# Side-chain replacements in a minibinder against a ribosomal RNA adenine methylase domain

A surface rich in arginine poses a particular chemical problem: a binder must accommodate long, flexible, positively charged side chains while competing with water for the polar groups between them. The site considered here belongs to a ribosomal RNA adenine methylase transferase N-terminal domain-containing protein from Pseudomonadota. Its arginines lie on β-strands among hydroxyl-bearing and aliphatic residues, next to a loop carrying a tryptophan.

Target sequence: MQNPGAASLALFTREIWANPRAMGAACPSAPSLASHMAAHVPLDRDGLVIELGGGTGAVTAALLKHGIPPWKLVVIERSPTLAHHLRQRFPQLRVVQGDAAQLAQLLDHDRPRGVSSIVSSLPLRSLHPTTTRAIAQQLETLLQPGSLLVQYTYDLRGVPPRLLPHFRRRSTRIVWGNLPPARVEVFERE

Starting sequence of the 64-residue binder: SSEEELIEEIIEALEELARESGELDLEIKGDGVSPEAIKVIFSENTSPAVKQEARQIIEDVLNQ

Computed backbone of the complex, before any changes:
Amino acid sequence: MQNPGAASLALFTREIWANPRAMGAACPSAPSLASHMAAHVPLDRDGLVIELGGGTGAVTAALLKHGIPPWKLVVIERSPTLAHHLRQRFPQLRVVQGDAAQLAQLLDHDRPRGVSSIVSSLPLRSLHPTTTRAIAQQLETLLQPGSLLVQYTYDLRGVPPRLLPHFRRRSTRIVWGNLPPARVEVFERE
Amino acid sequence: SSEEELIEEIIEALEELARESGELDLEIKGDGVSPEAIKVIFSENTSPAVKQEARQIIEDVLNQ
Repeated sequence: MQNPGAASLALFTREIWANPRAMGAACPSAPSLASHMAAHVPLDRDGLVIELGGGTGAVTAALLKHGIPPWKLVVIERSPTLAHHLRQRFPQLRVVQGDAAQLAQLLDHDRPRGVSSIVSSLPLRSLHPTTTRAIAQQLETLLQPGSLLVQYTYDLRGVPPRLLPHFRRRSTRIVWGNLPPARVEVFERE
Repeated sequence: SSEEELIEEIIEALEELARESGELDLEIKGDGVSPEAIKVIFSENTSPAVKQEARQIIEDVLNQ
């Protein structure tokens, strides 16, 4: 008999998705997902904290509440509409409209300061393979060995190791109360 | 790796408890290599009863 646990998890996820009330709750990141993401970001390191895929700003707000100073936080958002929303919601933050595949170029003026952590909402499993590879290369280039990438995904299988070849997974957590459930993973640059 | 496989088995085995209790919240830590390095850390929001049930499920996976 094959892996019945994987089939059960897939059915559990589909049942939540089919429920209209559950779908309404899943649109923005739930506060508990966002707070789990933010809690992994060290407060005592030099360098910038970069958020990839700021969306509506739920994780952004959690990072600020966690204690990240606004001058250390840079939010990268590809959508012009969402970038505008983020600037309105967080006028004290630098919001850069741009593509994470070009992250180093977007941060060129900040290169002397360095990057201490990256927090990502990007759907690495579902992006085009060349885009995912480009993003992974940017992450590897910008994060020094020992620095952290905090990533969430609605694909409960997580991020496969082959997509992040120079990183090691330090921890994983399923936020079961999120709708849909989400997986938060912490990767360390090797 | 066998570490990665065990972590996925733990997650799969906890699915029903998580659905039924609504309060299961735990972090699974590892070094990416050694199954013996797997550590499970419960959030303070997980009741003692749910912690005990989850711990038994995890032990069953690790001891098979």

Every statement about binding derives from a prediction of the interface, and the structures are likewise computed rather than measured.

In the starting model, the binder's first helix supplies Glu8, which forms salt bridges with target Arg169 and Arg183. Further along that helix, Ile11 rests against target Ile174, and Glu15 and Ala18 against target Trp176. Binder Ile28 and Gly30 make main-chain hydrogen bonds with target Thr172 and Arg170, respectively. Binder Asp25 and Glu27 both pair with target Arg173, and Asp25 also hydrogen-bonds to target His36. This design is the initial running best, and each candidate is built from the running best at that stage.

## Aspartate 31 to glutamate

Changing aspartate 31 to glutamate probably impairs binding, and the predicted loss is large. Binder Asp31 lies in a loop that grazes target Arg168 and Arg169, whereas the glutamate candidate cannot be placed reliably on the target. Because the charge is conserved, the added length may be what this loop fails to accommodate.

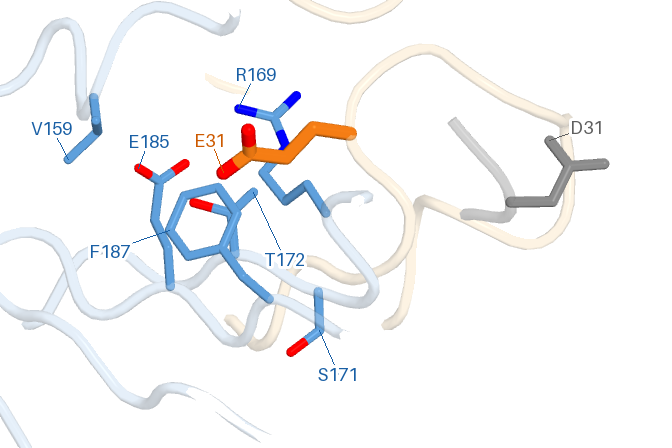
Aspartate 31 to glutamate, overlaid on the earlier pose, with the old side chain gray, the new one orange and target residues, including Arg169, Ser171 and Thr172, blue. Here and below, any dashes link polar atoms that lie close in one sampled model; the discussion ignores those that don't recur across predictions.

## Glutamate 3 to alanine

With glutamate 3 changed to alanine, the predicted affinity stays about where it was. Neither side chain, near the start of the binder's first helix, holds a lasting target contact. The pose shifts, exchanging the hydrogen bond from binder Asp25 to target His36 for one from the binder Asp31 backbone to target Arg170. The replacement is not kept.

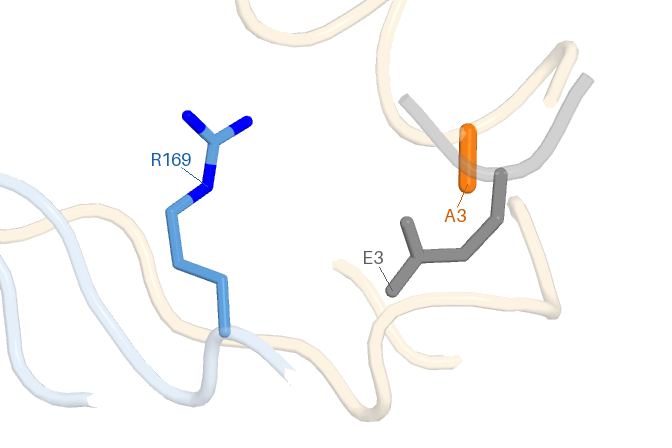
Glutamate 3 to alanine, shown with target Arg169.

## Arginine 19 to alanine

For arginine 19 to alanine, predicted binding deteriorates relative to the running best. Neither residue at this first-helix position engages the target consistently, although the binder moves and its Asp25 loses the hydrogen bond to target His36. Contacts at the replaced position do not explain the loss.

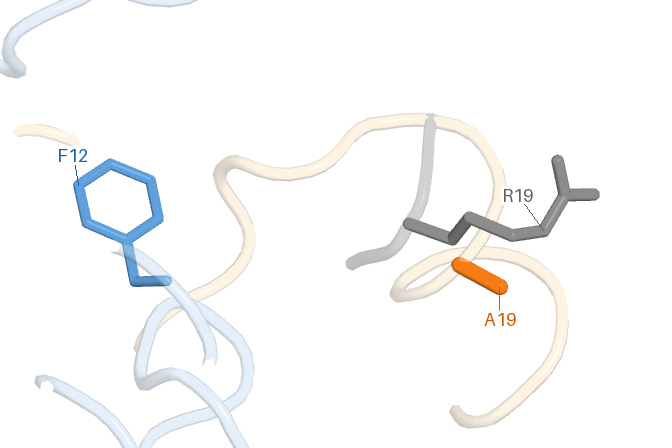
Arginine 19 to alanine, shown with target Phe12.

## Isoleucine 7 to threonine

The modelled interaction between the target and the isoleucine 7 to threonine candidate suffers severely. Binder Ile7, in the first helix, only brushes target Arg169 and Thr172, yet with threonine no dependable complex emerges. A smaller, polar residue with lower helix propensity may unsettle the helix that presents the neighbouring Glu8.

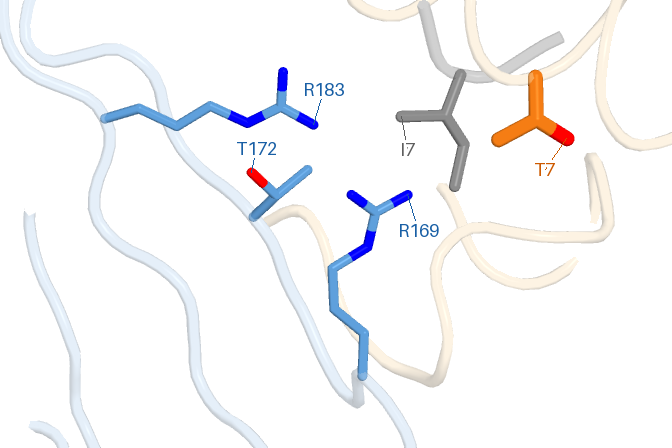
Isoleucine 7 to threonine, overlaid on the earlier pose beside target Arg169, Thr172 and Arg183.

## Arginine 55 to glutamate

The predicted outcome for arginine 55 to glutamate, compared with the running best, is a gain. This position in the binder's second helix has no persistent target contact before or after, but the pose adjusts and binder Val33 settles against target Arg168. The charge reversal plausibly makes the binder as a whole more complementary to the basic site. This candidate becomes the running best.

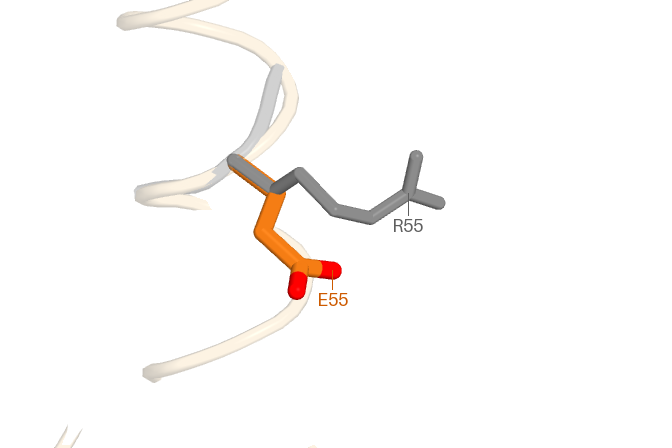
Arginine 55 to glutamate, with the old binder overlaid on the new pose and no target residue near enough to draw.

## Leucine 14 to isoleucine

With the leucine 14 to isoleucine replacement in place, computed binding is about the same as for the running best. The pose shifts, but neither isomer in the binder's first helix maintains contact with the target. Preserving size and hydrophobicity appears sufficient here, and leucine is retained.

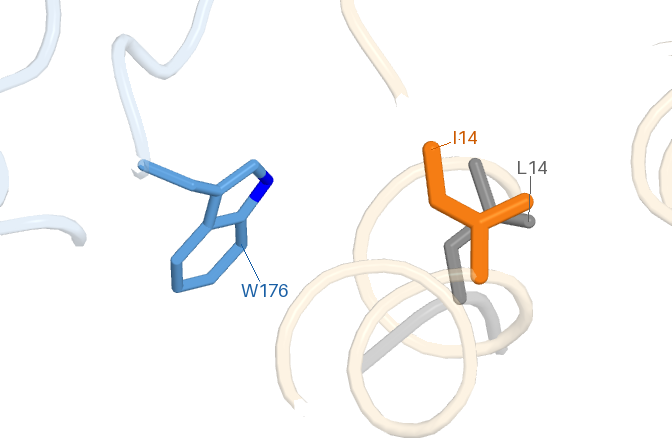
Leucine 14 to isoleucine, shown with target Trp176.

## Isoleucine 11 to valine

Changing isoleucine 11 to valine is predicted to impair binding. Valine still meets target Ile174 from the first helix, but the binder repositions and its Val33 leaves target Arg168. New contacts do not compensate: binder Leu14 and the Leu24 backbone reach target Trp176, and binder Asp25 reaches target Val175. The shorter side chain may fill the space beside Ile174 less well.

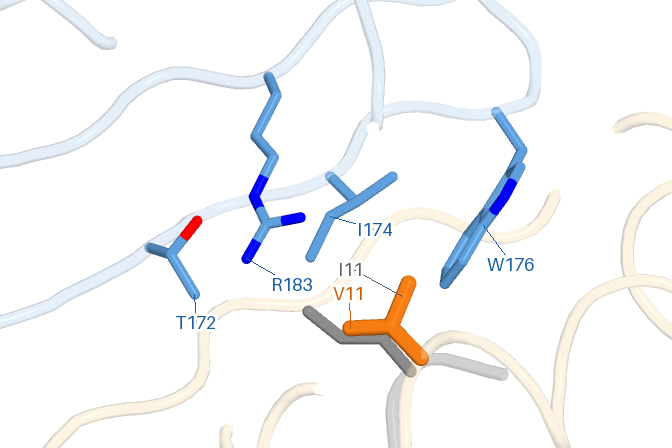
Isoleucine 11 to valine, among target Thr172, Ile174, Trp176 and Arg183.

## Glycine 32 to aspartate

With glycine 32 changed to aspartate, the expected affinity falls sharply. The binder's loop glycine skims target Arg168 and Arg169, but aspartate engages neither, despite its complementary charge. In the shifted pose, binder Glu4 takes over target Arg169 from Glu8, and binder Val33 leaves target Arg168, while new contacts form at target Ile174 and Trp176. The loop may need a backbone conformation that glycine adopts more easily.

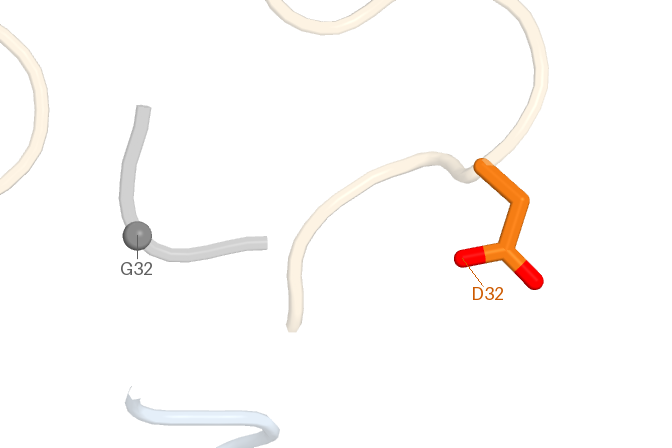
Glycine 32 to aspartate, with the old binder overlaid on the new pose and no target residue within drawing range.

## Serine 43 to proline

For serine 43 to proline, modelled binding improves relative to the running best. Neither residue in this binder loop makes a sustained target contact. As the pose adjusts, binder Arg19 comes to lie on target Trp176, and binder Asp25 gains contact with target Ile174 while trading its salt bridge to target Arg173 for a backbone hydrogen bond. Binder Ile11 and Val33 lose their respective contacts with target Ile174 and Arg168.

Proline may act indirectly by restricting the loop's conformation. This candidate, which also carries Glu55, becomes the running best.

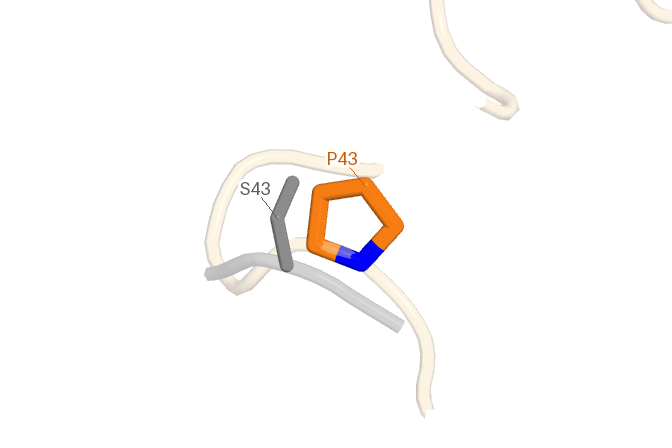
Serine 43 to proline, with no target residue close enough to appear.

## Aspartate 31 to tryptophan

The predicted interaction between the target and the aspartate 31 to tryptophan candidate suffers greatly. Binder Asp31 lightly touches target Arg168, Arg169 and Arg170, while the tryptophan candidate has no well-defined placement. Together with the glutamate result, this suggests that the loop depends on aspartate's compact geometry.

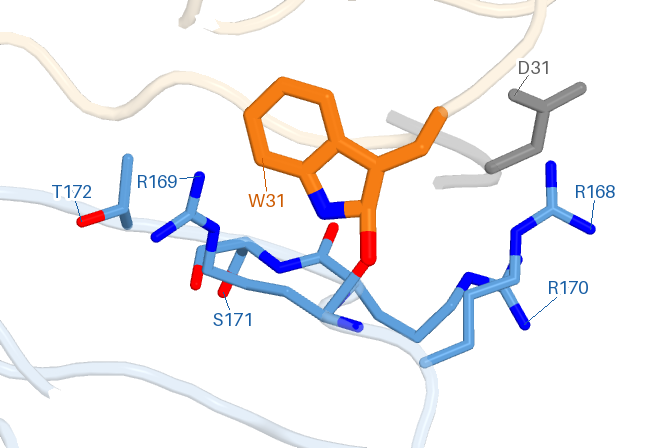
Aspartate 31 to tryptophan, alongside target Arg168 through Thr172.

## Leucine 24 to isoleucine

The computed outcome for leucine 24 to isoleucine, set against the running best, is a large loss. Leucine in this binder loop makes marginal contact with target Trp176; isoleucine forms a backbone hydrogen bond to it, and binder Glu4 reaches target Pro161. However, binder Arg19 separates from Trp176, and binder Asp25 from target Ile174. Branching nearer the backbone may distort the loop at a cost that outweighs the new bond.

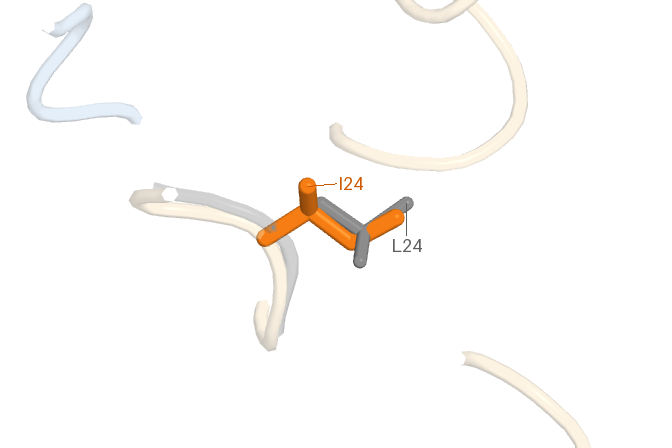
Leucine 24 to isoleucine, with no target residue near enough to be shown.

## Glutamate 8 to tryptophan

With the glutamate 8 to tryptophan replacement in place, predicted binding is much weaker than for the running best. The indole lies against target Arg169 and Arg183 but cannot reproduce glutamate's salt bridges. Binder Glu15 now pairs with Arg183, and both it and binder Ala18 leave target Trp176. Lost charge pairing and rearranged helix contacts probably both contribute.

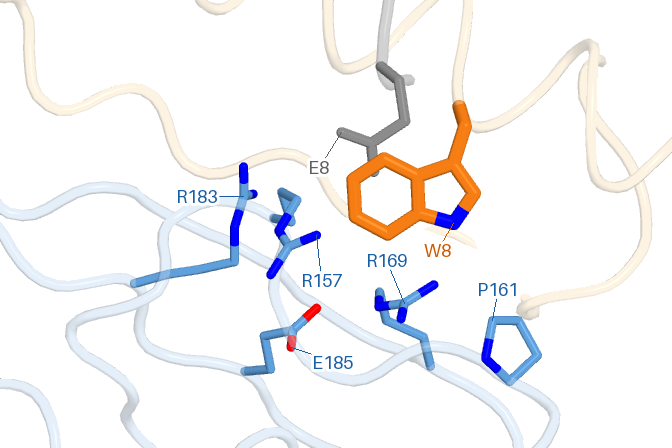
Glutamate 8 to tryptophan, with target residues including Arg157, Arg169 and Arg183.

## Alanine 18 to valine

Changing alanine 18 to valine is expected to impair binding. Valine keeps the first-helix contact with target Trp176, but binder Glu15 and Arg19 lose theirs, and binder Asp25 leaves target Ile174. Added contacts at target Pro161 and Arg168 do not offset this. The bulkier side chain may hold the indole away from the rest of the helix.

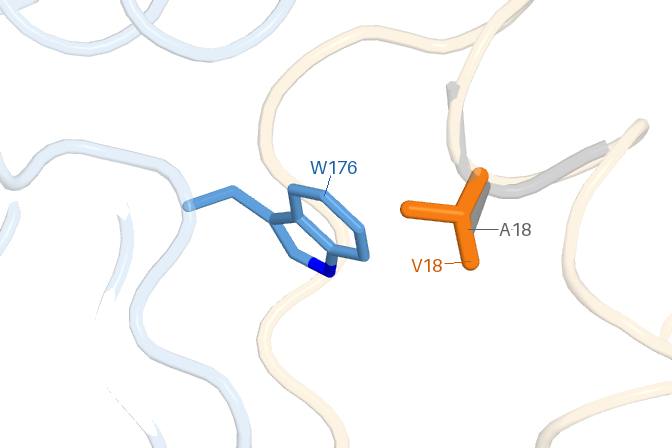
Alanine 18 to valine beside target Trp176, with the old binder overlaid on the new pose.

## Glutamate 8 to histidine

With glutamate 8 changed to histidine, the modelled affinity drops steeply. Histidine rests against target Arg157, and the salt bridges to target Arg169 and Arg183 disappear. Binder Ile11 gains packing, while binder Arg19 and Asp25 lose some. As with tryptophan, a largely neutral ring seems a poor substitute for a carboxylate between arginines.

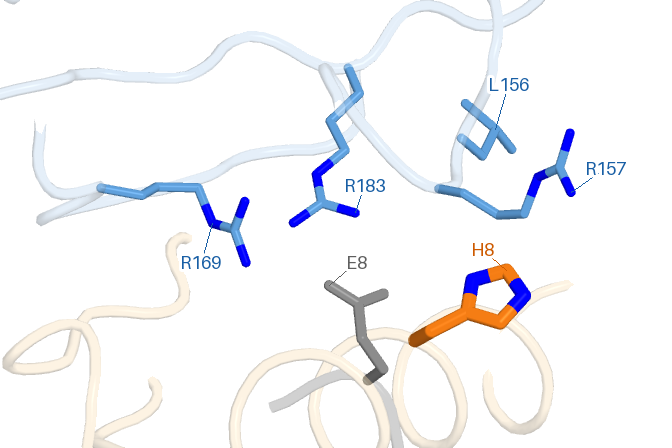
Glutamate 8 to histidine, among target Leu156, Arg157, Arg169 and Arg183.

## Leucine 26 to proline

For leucine 26 to proline, computed binding deteriorates greatly relative to the running best. Binder Leu26, just before the first strand, lies loosely along target Thr172, Arg173 and Ile174. The candidate adopts a different pose, with the proline backbone hydrogen-bonded to target Arg157. Proline's constrained ring and missing amide hydrogen probably disfavor alignment with the target strand.

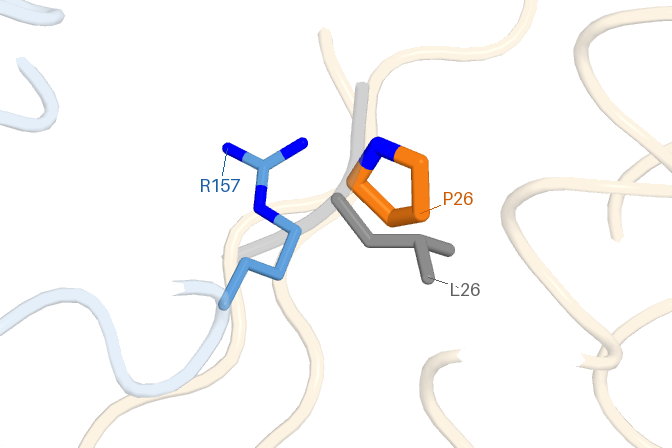
Leucine 26 to proline near target Arg157, with the old binder overlaid on the new pose.

## Glutamate 8 to aspartate

The predicted interaction between the target and the glutamate 8 to aspartate candidate suffers, though less than with either ring. The salt bridges to target Arg169 and Arg183 survive. The binder Leu24 backbone gains a hydrogen bond to target Trp176, and binder Asp25 leaves target Ile174. Charge appears to meet part of the requirement, with glutamate's longer reach supplying a better geometry.

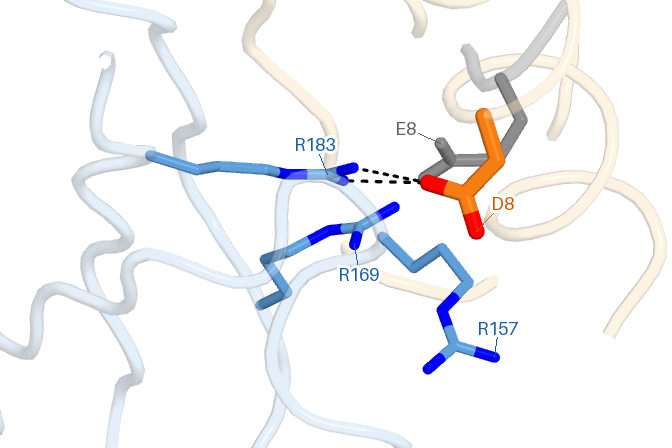
Glutamate 8 to aspartate, shown with target Arg157, Arg169 and Arg183.

## Glutamate 27 to arginine

The modelled outcome for glutamate 27 to arginine, compared with the running best, is a heavy loss. From the binder's first strand, Glu27 lies against target Ser171, hydrogen-bonds to it and forms a salt bridge with target Arg173. The arginine candidate yields no trustworthy pose, plausibly because repulsion replaces attraction beside the paired backbones.

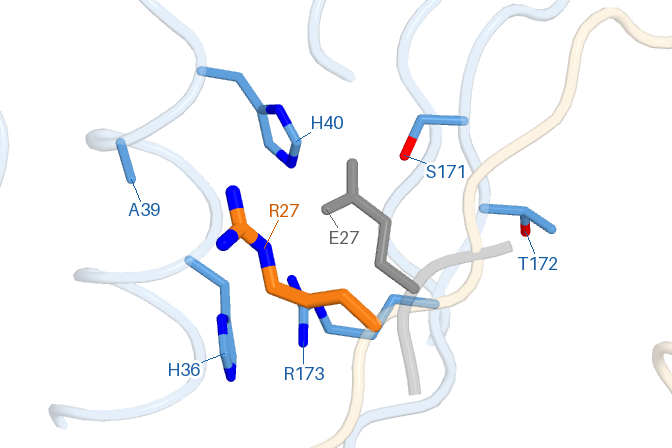
Glutamate 27 to arginine, overlaid on the earlier pose, with target residues including His40, Ser171 and Arg173.

## Arginine 19 to glutamine

With the arginine 19 to glutamine replacement in place, predicted binding roughly matches that of the running best. Glutamine preserves the contact with target Trp176, and binder Glu4 reaches target Pro161. Given the loss with alanine, albeit in an earlier background, length may matter more here than charge. Arginine is retained.

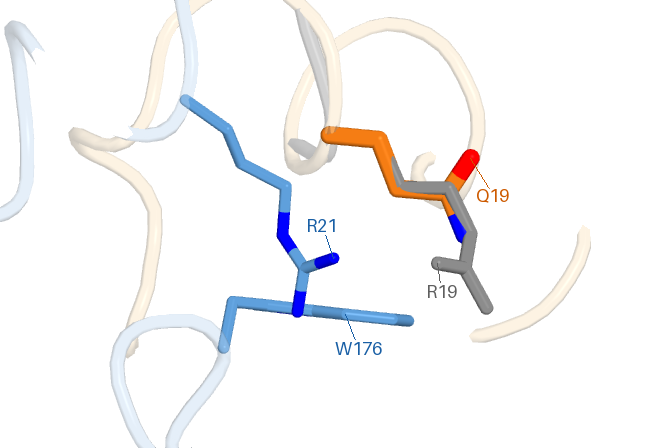
Arginine 19 to glutamine near target Arg21 and Trp176, with the old binder overlaid on the new pose.

## The resulting design and the preferences of the site

The best design overall combines arginine 55 to glutamate with serine 43 to proline. It is predicted to bind far better than the starting design, and its interface is modelled with confidence.

Final sequence: SSEEELIEEIIEALEELARESGELDLEIKGDGVSPEAIKVIFPENTSPAVKQEAEQIIEDVLNQ

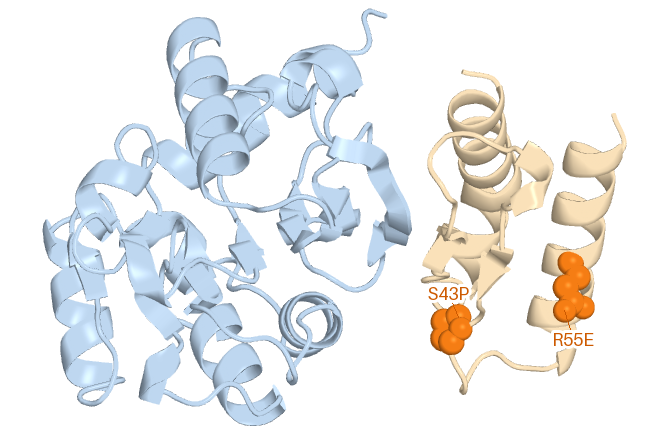
The final complex, with the target pale blue, the binder pale orange and the replaced side chains, Pro43 and Glu55, as orange spheres.

The predictions favor a binder that pairs its backbone with the target strand, through Ile28 and Gly30, and supports that pairing with well-placed carboxylates. Glutamate is preferred at binder position 8, facing target Arg169 and Arg183, and at position 27, facing target Ser171 and Arg173. Binder Asp25 follows the target from Arg173 to Trp176. Around that tryptophan, the models favor binder Glu15, a small alanine at position 18 and a long side chain, arginine or glutamine, at position 19.

The predictions disfavor neutral rings or a shorter acid at binder position 8, a positive charge at 27, proline at 26, and larger residues in place of Asp31 or Gly32. They also favor keeping binder Ile7, Ile11 and Leu24, where even modest changes of shape or polarity are costly. Both computed gains arise at positions without steady target contact, which suggests preserving the existing interface residues while adjusting overall charge and loop rigidity elsewhere.